Side-chain swaps in a nanobody against an alphaproteobacterial aldolase

The starting design was a 116-residue nanobody (VHH) set against a largely helical face of an aldolase from Alphaproteobacteria, of which the target sequence may be a single domain. All structures and binding outcomes here come from computation, not measurement.

Target sequence: MTTFDKREQGFEAKFAHDEELMFKAAARSNKLLGLWAAGELGLSGDAAAAYATKLVTDGLANQTMDETINKVSSDLAEKGISREQIAQKMQECLHQALGQLEVASRQA

Starting design: QLQLVESGGGLVQAGGSMRLSCAASGSIFLLVMGWHRQAPGKQRELVAAISSLRTGYDDSVKGRFTISRDNTKNTVYLQMNSLKVEDTAVYYCARLSYIPGREDYWGQGTQVTVSS

Predicted complex (target, then binder):
Amino acid sequence: MTTFDKREQGFEAKFAHDEELMFKAAARSNKLLGLWAAGELGLSGDAAAAYATKLVTDGLANQTMDETINKVSSDLAEKGISREQIAQKMQECLHQALGQLEVASRQA
Amino acid sequence: QLQLVESGGGLVQAGGSMRLSCAASGSIFLLVMGWHRQAPGKQRELVAAISSLRTGYDDSVKGRFTISRDNTKNTVYLQMNSLKVEDTAVYYCARLSYIPGREDYWGQGTQVTVSS
């Protein structure tokens, strides 16, 4: 049973907007994390942009935050950066992404 | 696939309190999570929902129930105060989606029985 029609009623209307916002925040957060990780890898210019774009694109295809953290953790394994540090960085990126999207929403 | 496991249900006297927990197998930070209930002979109804930005409640529980979450434990809670006999139901934790055609994820449910 789809519950979409019932969810447009009552107190649920705002949660559809929240789901859309969180999807956008995840994409932006992956871009921020990717640029940071590219810097740790010693990448610059087009190579850094390509790394971040791939992280965003892969994230759009099927996302848990855990899969993104796992990918970045694997790439940074030899740089002495732990999975826990990357998870913390992801949280910082999500916070930043939500703040940026909130500002954009008010100005629109 | 996200798996959801509810706990904390049981028997409680009217006027009492109870806290339900829902442990998720993965991150819930980006998700809309909710508690539904189904009383005998009734349809399942959403009583509370939570996102990173807000909480929301059905009028029948507003002021008595509080939904919360702990993102580090990937756990959603339902604090139920001032319980009434009519709150007796199986309570289900769910990941809700508002994208057309996308299915919700449901736990197996936990029984809450409120006696007078």
């Amino acid at each position: 049973m789809t519950t979409f029609d019932k969810r447009e009623q009552g107190f649920e209307a705002k949660f559809a907007h929240d789901e859309e916002l969180m999807f956008k925040a995840a994409a932006r957060s992956n871009k921020l994390l990717g640029l940071w990780a590219a810097g740790e890898l010693g990448l610059s210019g087009d190579a850094a942009a390509a790394y971040a774009t791939k992280l965003v694109t892969d994230g759009l295809a099927n996302q848990t935050m855990d899969e993104t953290i796992n990918k970045v953790s694997s790439d940074l394994a030899e740089k002495g950066i732990s999975r826990e540090q990357i998870a913390q960085k992801m949280q910082e990126c999500l916070h930043q992404a939500l703040g940026q999207l909130e500002v954009a929403s008010r100005q629109a | 696939q996200l798996q959801l496991v509810e706990s904390g249900g049981g028997l409680v006297q009217a006027g009492g309190s109870m806290r339900l927990s829902c442990a998720a197998s993965g991150s819930i930070f980006l998700l809309v999570m909710g508690w539904h209930r189904q009383a005998p002979g009734k349809q399942r109804e959403l009583v509370a929902a939570i996102s990173s930005l807000r909480t929301g409640y059905d009028d029948s529980v507003k002021g008595r129930f509080t939904i919360s979450r702990d993102n580090t434990k990937n756990t959603v809670y339902l604090q139920m105060n001032s319980l009434k006999v009519e709150d007796t139901a199986v309570y289900y934790c769910a990941r809700l989606s508002y994208i057309p055609g996308r299915e919700d994820y449901w736990g197996q449910g936990t029984q809450v029985t409120v006696s007078s």

Numbering runs sequentially along each chain, not by an antibody scheme. The binder's CDR1 loop laid Phe29 and Leu30 on a hydrophobic patch formed by target Met22, Ala26, Met65 and Leu94. CDR2 covered target Phe15 and Asp18, while CDR3 reached along the same helix from target Arg7 to Glu19.

Trial 1 made the swaps G56A+Y57E in CDR2, where Gly56 grazed target Phe11 and Phe15 and the binder's Tyr57 grazed Phe11. The variant ranked about level with the starting design and was not kept. Ala56 rested against both target rings, but the binder's Tyr98 lost its hydrogen bond to target Glu12, so gain and loss may have cancelled.

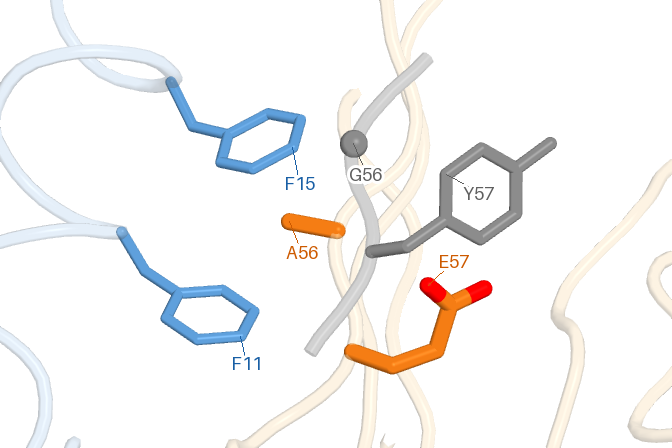
G56A+Y57E beside target Phe11 and Phe15, with old side chains in gray, new ones in orange and target residues in blue. Throughout, dashed lines are the polar contacts of just the one model drawn; the discussion ignores those that don't recur across predictions.

Trial 2 was G56A+S97N, pairing the same alanine with a swap at Ser97, which hydrogen-bonded to target Glu19 and, through backbone, to Arg7. The pair was predicted to weaken binding. Asn97 kept neither bond, and the pose shifted. Since G56A had been tolerated in trial 1, the asparagine is the likelier cause, though it was not tested alone.

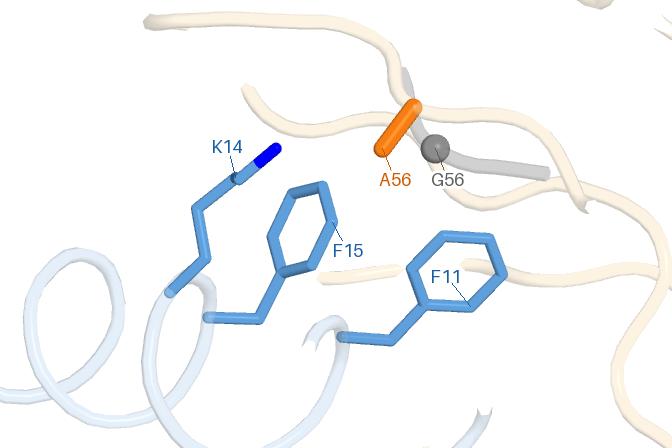
G56A with target Phe11, Lys14 and Phe15.

Trial 3, S51W, replaced a CDR2 serine that lay against target Phe15 and hydrogen-bonded to Asp18. By the model, this design was far less likely to bind. It could not be placed reliably, so its contacts are unknown. Tryptophan probably overfills a tight space where a small hydroxyl can reach the aspartate.

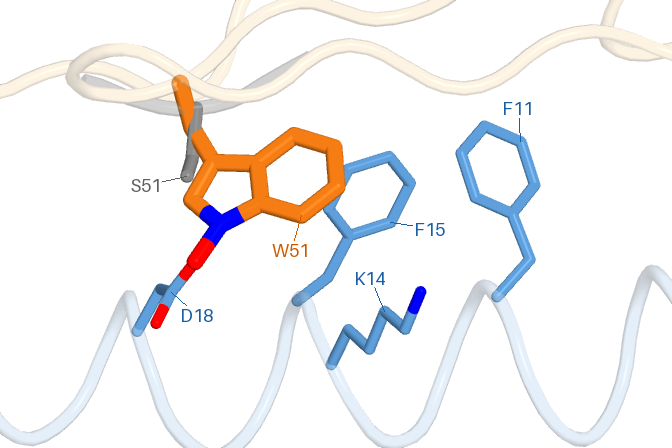
S51W with target Phe11, Lys14, Phe15 and Asp18.

Trial 4 combined S27H+S97T+I99R. Ser27 had touched target Met65, Ser97 had bonded to target Arg7 and Glu19, and Ile99 had leaned on that same glutamate. The set was predicted to strengthen binding and became the best design so far. His27 added hydrogen bonds to target Asp66, Thr97 kept the bond to target Glu19 but not Arg7, and Arg99 extended to target Phe23. Hydrogen-bond donors and positive charge plausibly suit this acidic surface, but no single swap can be credited.

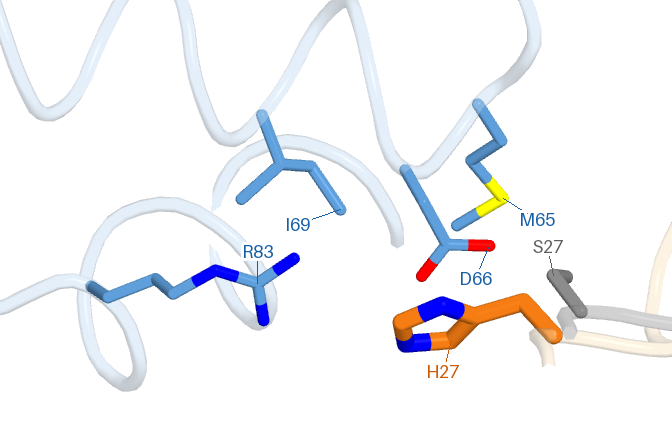
S27H with target Met65, Asp66, Ile69 and Arg83.

Trial 5 applied L53R to this new design, in which Leu53 sat against target Asp18 and Met22. Predicted binding was essentially unchanged, and leucine stayed. Arg53 also reached target Leu21 but formed no salt bridge with Asp18, which may be why its charge brought nothing.

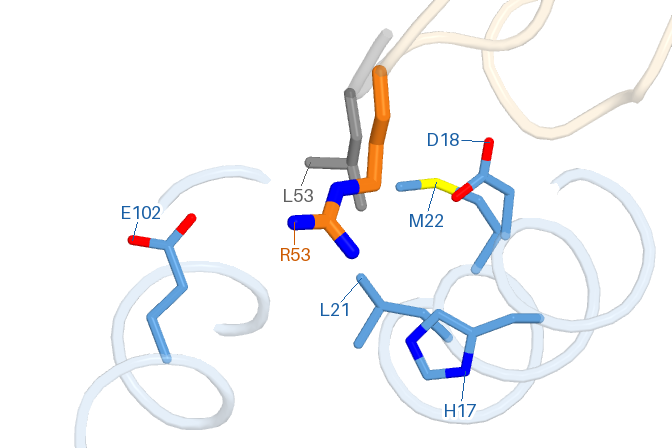
L53R with target Asp18, Leu21 and Met22.

Trial 6, D58I, changed a CDR2 aspartate that only brushed target Phe11. It ranked about the same as the best design so far and was set aside. Ile58 found no lasting contact, suggesting that a hydrophobic side chain has little to cover at this edge of the site.

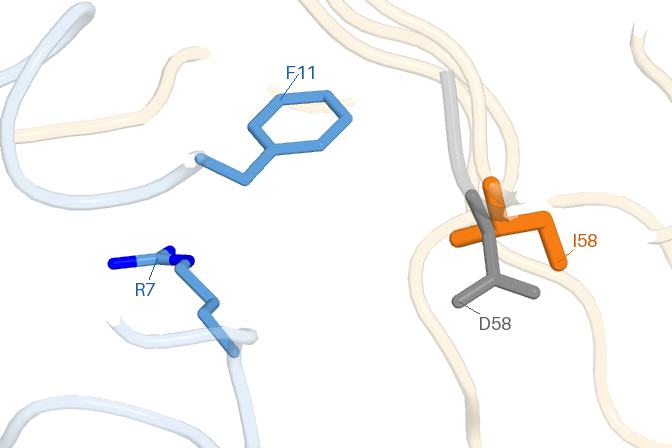
D58I with target Arg7 and Phe11.

Trial 7 was G26K+A49F. Gly26 had skimmed target Asp66, and Ala49 had rested on target Phe15. The swaps were predicted to destabilize the complex. Lys26 met target Thr64 and Asp66, and Phe49 spread over target Phe11, Lys14, Phe15 and Asp18. However, the pose shifted, taking binder Leu30 off target Met22 and binder Ser51 off target Phe15. The new contacts may have displaced better ones.

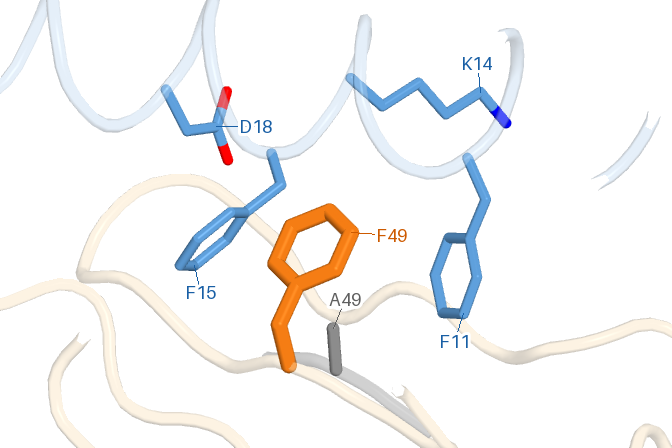
A49F with target Phe11, Lys14, Phe15 and Asp18.

Trial 8, G26L+D58S+L96F, altered residues in glancing contact with target Asp66, Phe11 and Glu19, respectively. It was expected neither to help nor to hurt, and was not carried forward. Leu26 settled against target Asp66, while the binder's Ser58 and Phe96 remained marginal, probably too peripheral to matter much.

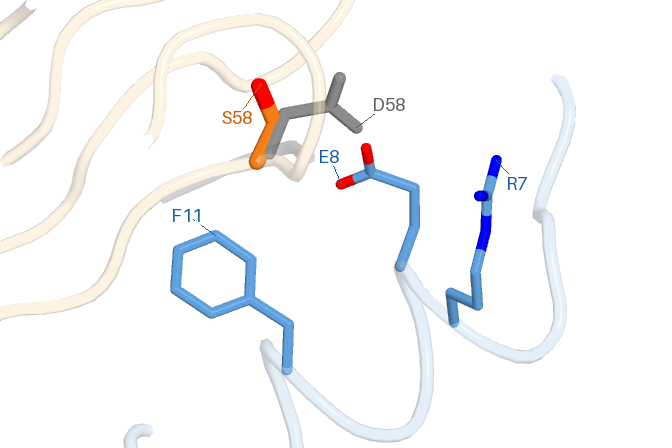
D58S with target Arg7, Glu8 and Phe11.

Trial 9, Y57A, removed a CDR2 ring that lightly touched target Phe11. The ranking hardly moved, and tyrosine was retained. Ala57 made similarly faint contact. Together with trial 1, this suggests that the ring contributed little to the interface.

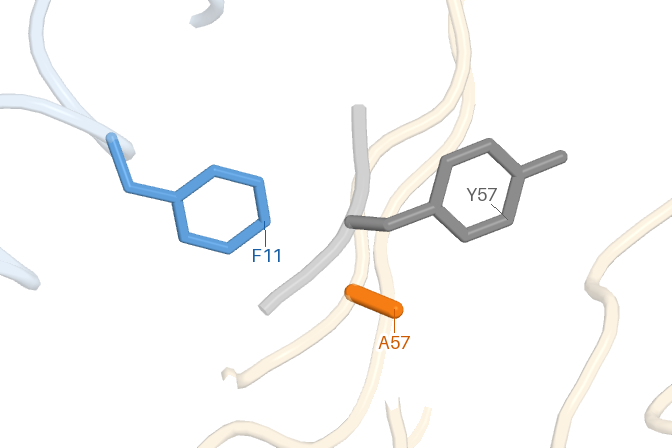
Y57A with target Phe11.

Trial 10 made F29V+L31D in CDR1. Phe29 then lay on target Leu94 and Leu98, while the binder's Leu31 had no consistent partner. The pair was predicted to stabilize the complex and became the best design so far. Val29 nestled against target Met65 and Leu94, and Asp31 stayed clear of the target. The pose shifted, with salt bridges forming from binder Arg99 to target Glu20 and from binder Arg102 to target Glu19. The gain may have come from this reseating, which either swap could have caused.

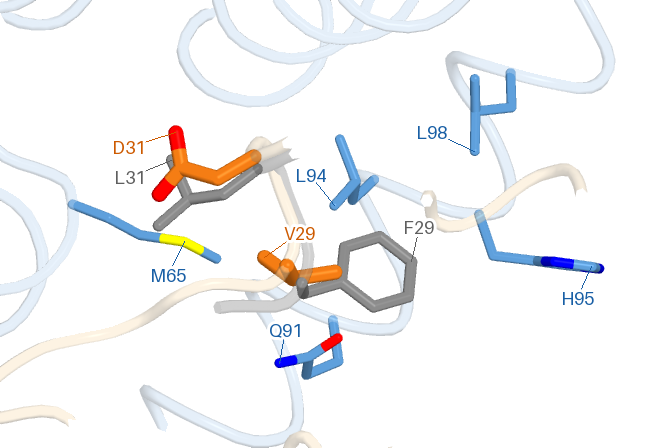
F29V+L31D with target Met65, Leu94 and Leu98.

Trial 11 was A49Y+Y98W+R102Y. Ala49 had touched target Phe11 and Phe15, Tyr98 had lain along target Glu12, Phe15, Ala16 and Glu19, and Arg102 had engaged target Glu19 and Phe23. The variant was about as likely to bind, by the model, and was not adopted. In a shifted pose, Tyr49 hydrogen-bonded to target Asp18, Trp98 moved toward target Glu20, and Tyr102 bonded to the backbone of target Leu60. The binder's Ser51 lost its own bond to Asp18, so the result looks like an even exchange.

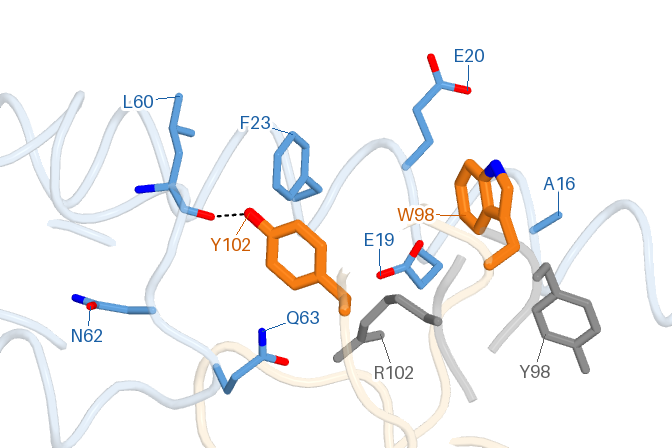
Y98W+R102Y with target Ala16, Glu19, Glu20, Phe23 and Leu60.

Trial 12, H27N+R54K, replaced the histidine bonded to target Asp66 and an arginine that lay over target Lys14 and Phe15 and paired with Asp18. Predicted binding held steady, and neither swap was kept. Lys54 preserved the salt bridge, so either cation may serve. Asn27 lost the hydrogen bonds, meaning perhaps that they were dispensable, or that new packing by binder Val32 and Leu53 compensated.

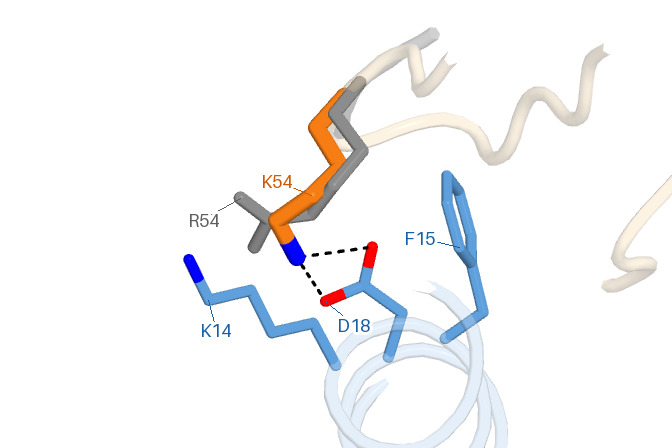
R54K with target Lys14, Phe15 and Asp18.

Trial 13 combined V29Y+R99W+R102K. Val29 had contacted target Met65 and Leu94, and the arginines had formed salt bridges with target Glu20 and Glu19. The design ranked lower than the best so far. Tyr29 held only target Leu94, and neither Trp99 nor Lys102 made a salt bridge. Lost charge pairing and a poorer CDR1 fit are both plausible causes.

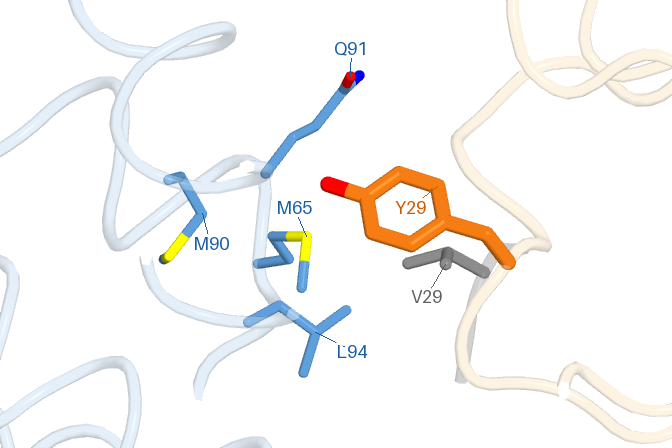
V29Y with target Met65, Met90, Gln91 and Leu94.

Trial 14, V32M, lengthened a CDR1 side chain resting on target Phe15. It was predicted to strengthen binding and was carried forward. Met32 still lay on that ring, but the pose shifted, and binder Arg95, Gly101 and Arg102 gained hydrogen bonds to Gln63 in a target loop. The longer, flexible side chain may have repositioned the nanobody so that CDR3 could engage that loop.

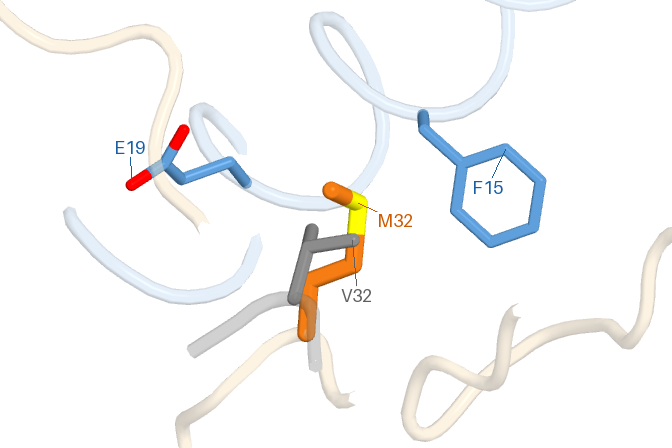
V32M with target Phe15 and Glu19.

Trial 15, E103L, changed a CDR3 glutamate that had a backbone hydrogen bond with target Gln63. The swap was expected to hurt greatly. Leu103 made no stable contact, and binder Arg95 and Gly101 lost their bonds to Gln63 too. Leucine can make the same backbone bonds, so the glutamate side chain may have been supporting the shape of CDR3.

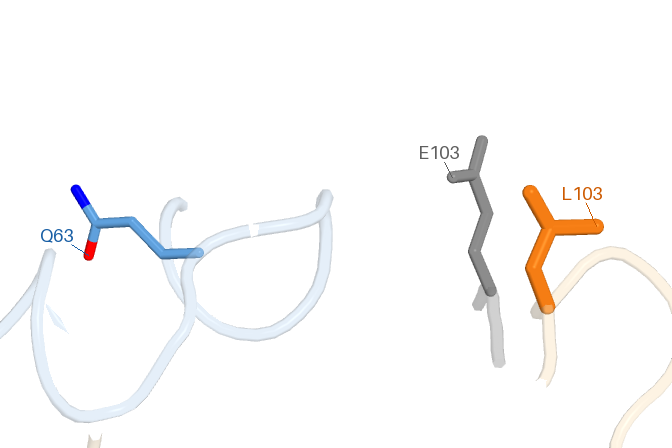
E103L with target Gln63.

Trial 16 was H27V+L53Y. His27 had touched target Met65 and Ile69 and bonded to Asp66, while Leu53 had touched target Asp18. This variant was less likely to bind, by the model. Val27 kept the backbone bond but lost the side-chain bond and target Ile69, and Tyr53 added target Leu21 and Met22. Arginine at 53 had made similar contacts harmlessly, which points toward the valine, but asparagine at 27 had also been tolerated in an earlier pose, so the cause is uncertain.

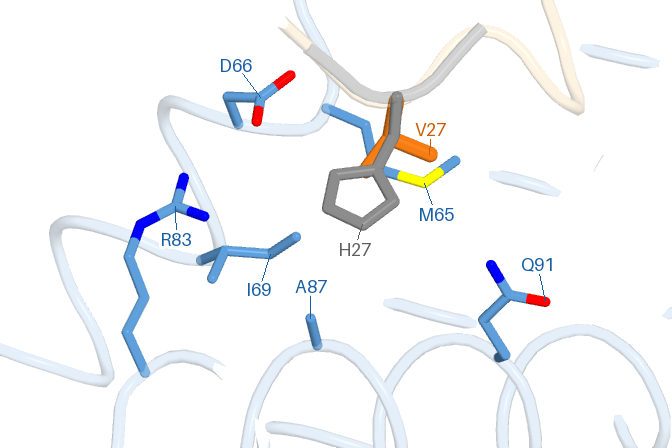
H27V with target Met65, Asp66 and Ile69.

Trial 17, R99I+R102H, replaced the arginines that paired with target Glu20 and bonded to the backbone of target Gln63. It was predicted to destabilize the complex. Ile99 still lay on target Glu19 and Phe23, and His102 touched target Gln63, but both polar links were gone, as was the bond from binder Gly101. As in trial 13, packing apparently did not make up for the arginines' polar contacts.

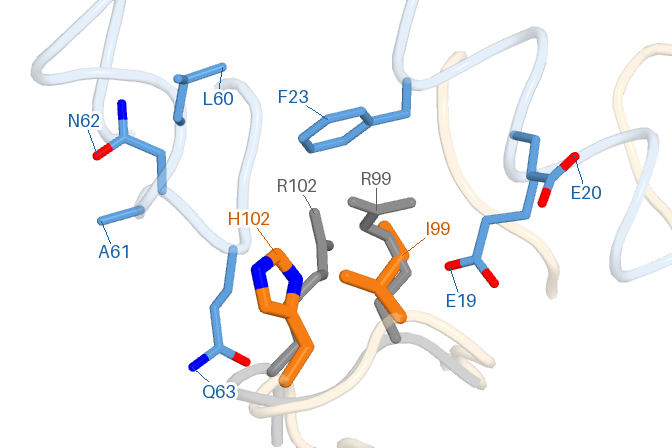
R99I+R102H with target Glu19, Glu20, Phe23 and Gln63.

Trial 18, A49E, changed the alanine lying on target Phe15. The design ranked far lower. Glu49 still touched the ring, but binder Arg95 and Gly101 lost their bonds to target Gln63. Since tyrosine was accommodated here in trial 11, the cost of burying a negative charge against an aromatic surface is a likelier explanation than size alone.

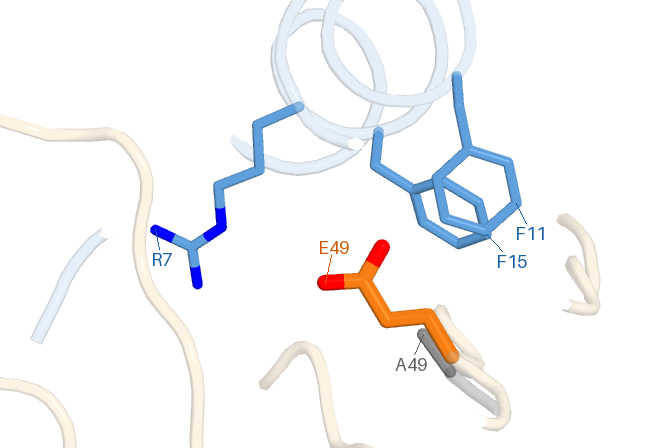
A49E with target Arg7, Phe11 and Phe15.

Trial 19 made L30T+M32Y. Leu30 had sat among target Ala26, Met65 and Leu94, and Met32 on target Phe15. The pair was predicted to weaken binding sharply, and no dependable arrangement of the complex emerged. Threonine may cover the hydrophobic patch poorly, or a rigid tyrosine may crowd the target ring; the trial did not separate these possibilities.

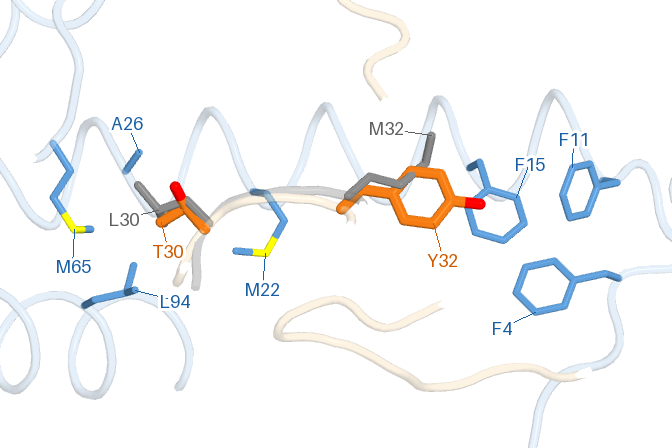
L30T+M32Y with target Phe15, Met22, Ala26, Met65 and Leu94.

The best design overall came from trial 14 and carried S27H+F29V+L31D+V32M+S97T+I99R. It ranked far higher than the starting design, and its interface was predicted with confidence.

Final design: QLQLVESGGGLVQAGGSMRLSCAASGHIVLDMMGWHRQAPGKQRELVAAISSLRTGYDDSVKGRFTISRDNTKNTVYLQMNSLKVEDTAVYYCARLTYRPGREDYWGQGTQVTVSS

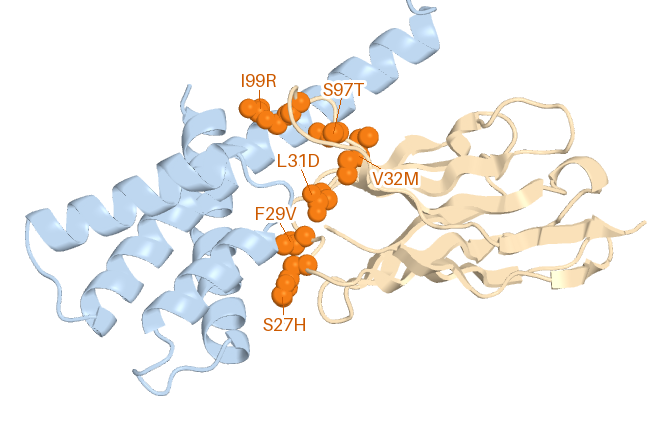
The whole final complex, with the target in pale blue, the binder in pale orange and side chains that differ from the start as orange spheres.

The predictions favor a binder that covers this target's hydrophobic patches with moderately sized side chains and meets the neighboring acids with donors and positive charge. In CDR1, that means Val29 and Leu30 on target Met65 and Leu94, a flexible Met32 on target Phe15 and, less certainly, His27 at target Asp66. In CDR2, they favor an uncharged residue at 49, where alanine suffices, a small Ser51, and arginine or lysine at 54 facing target Asp18. In CDR3, they favor a hydroxyl at 97 for target Glu19, an aromatic at 98 along the helix, Arg99 for target Glu20, and Arg95 with Gly101 to Glu103 holding target Gln63.

The clearest things to avoid, by the model, are tryptophan at binder position 51, glutamate at 49 and leucine at 103, each tested alone. Combined swaps also argue against L30T+M32Y and against replacing Arg99 and Arg102 together. The changes tried at binder positions 26, 53, 56 to 58 and 96 offered no predicted gain, even when they added contacts.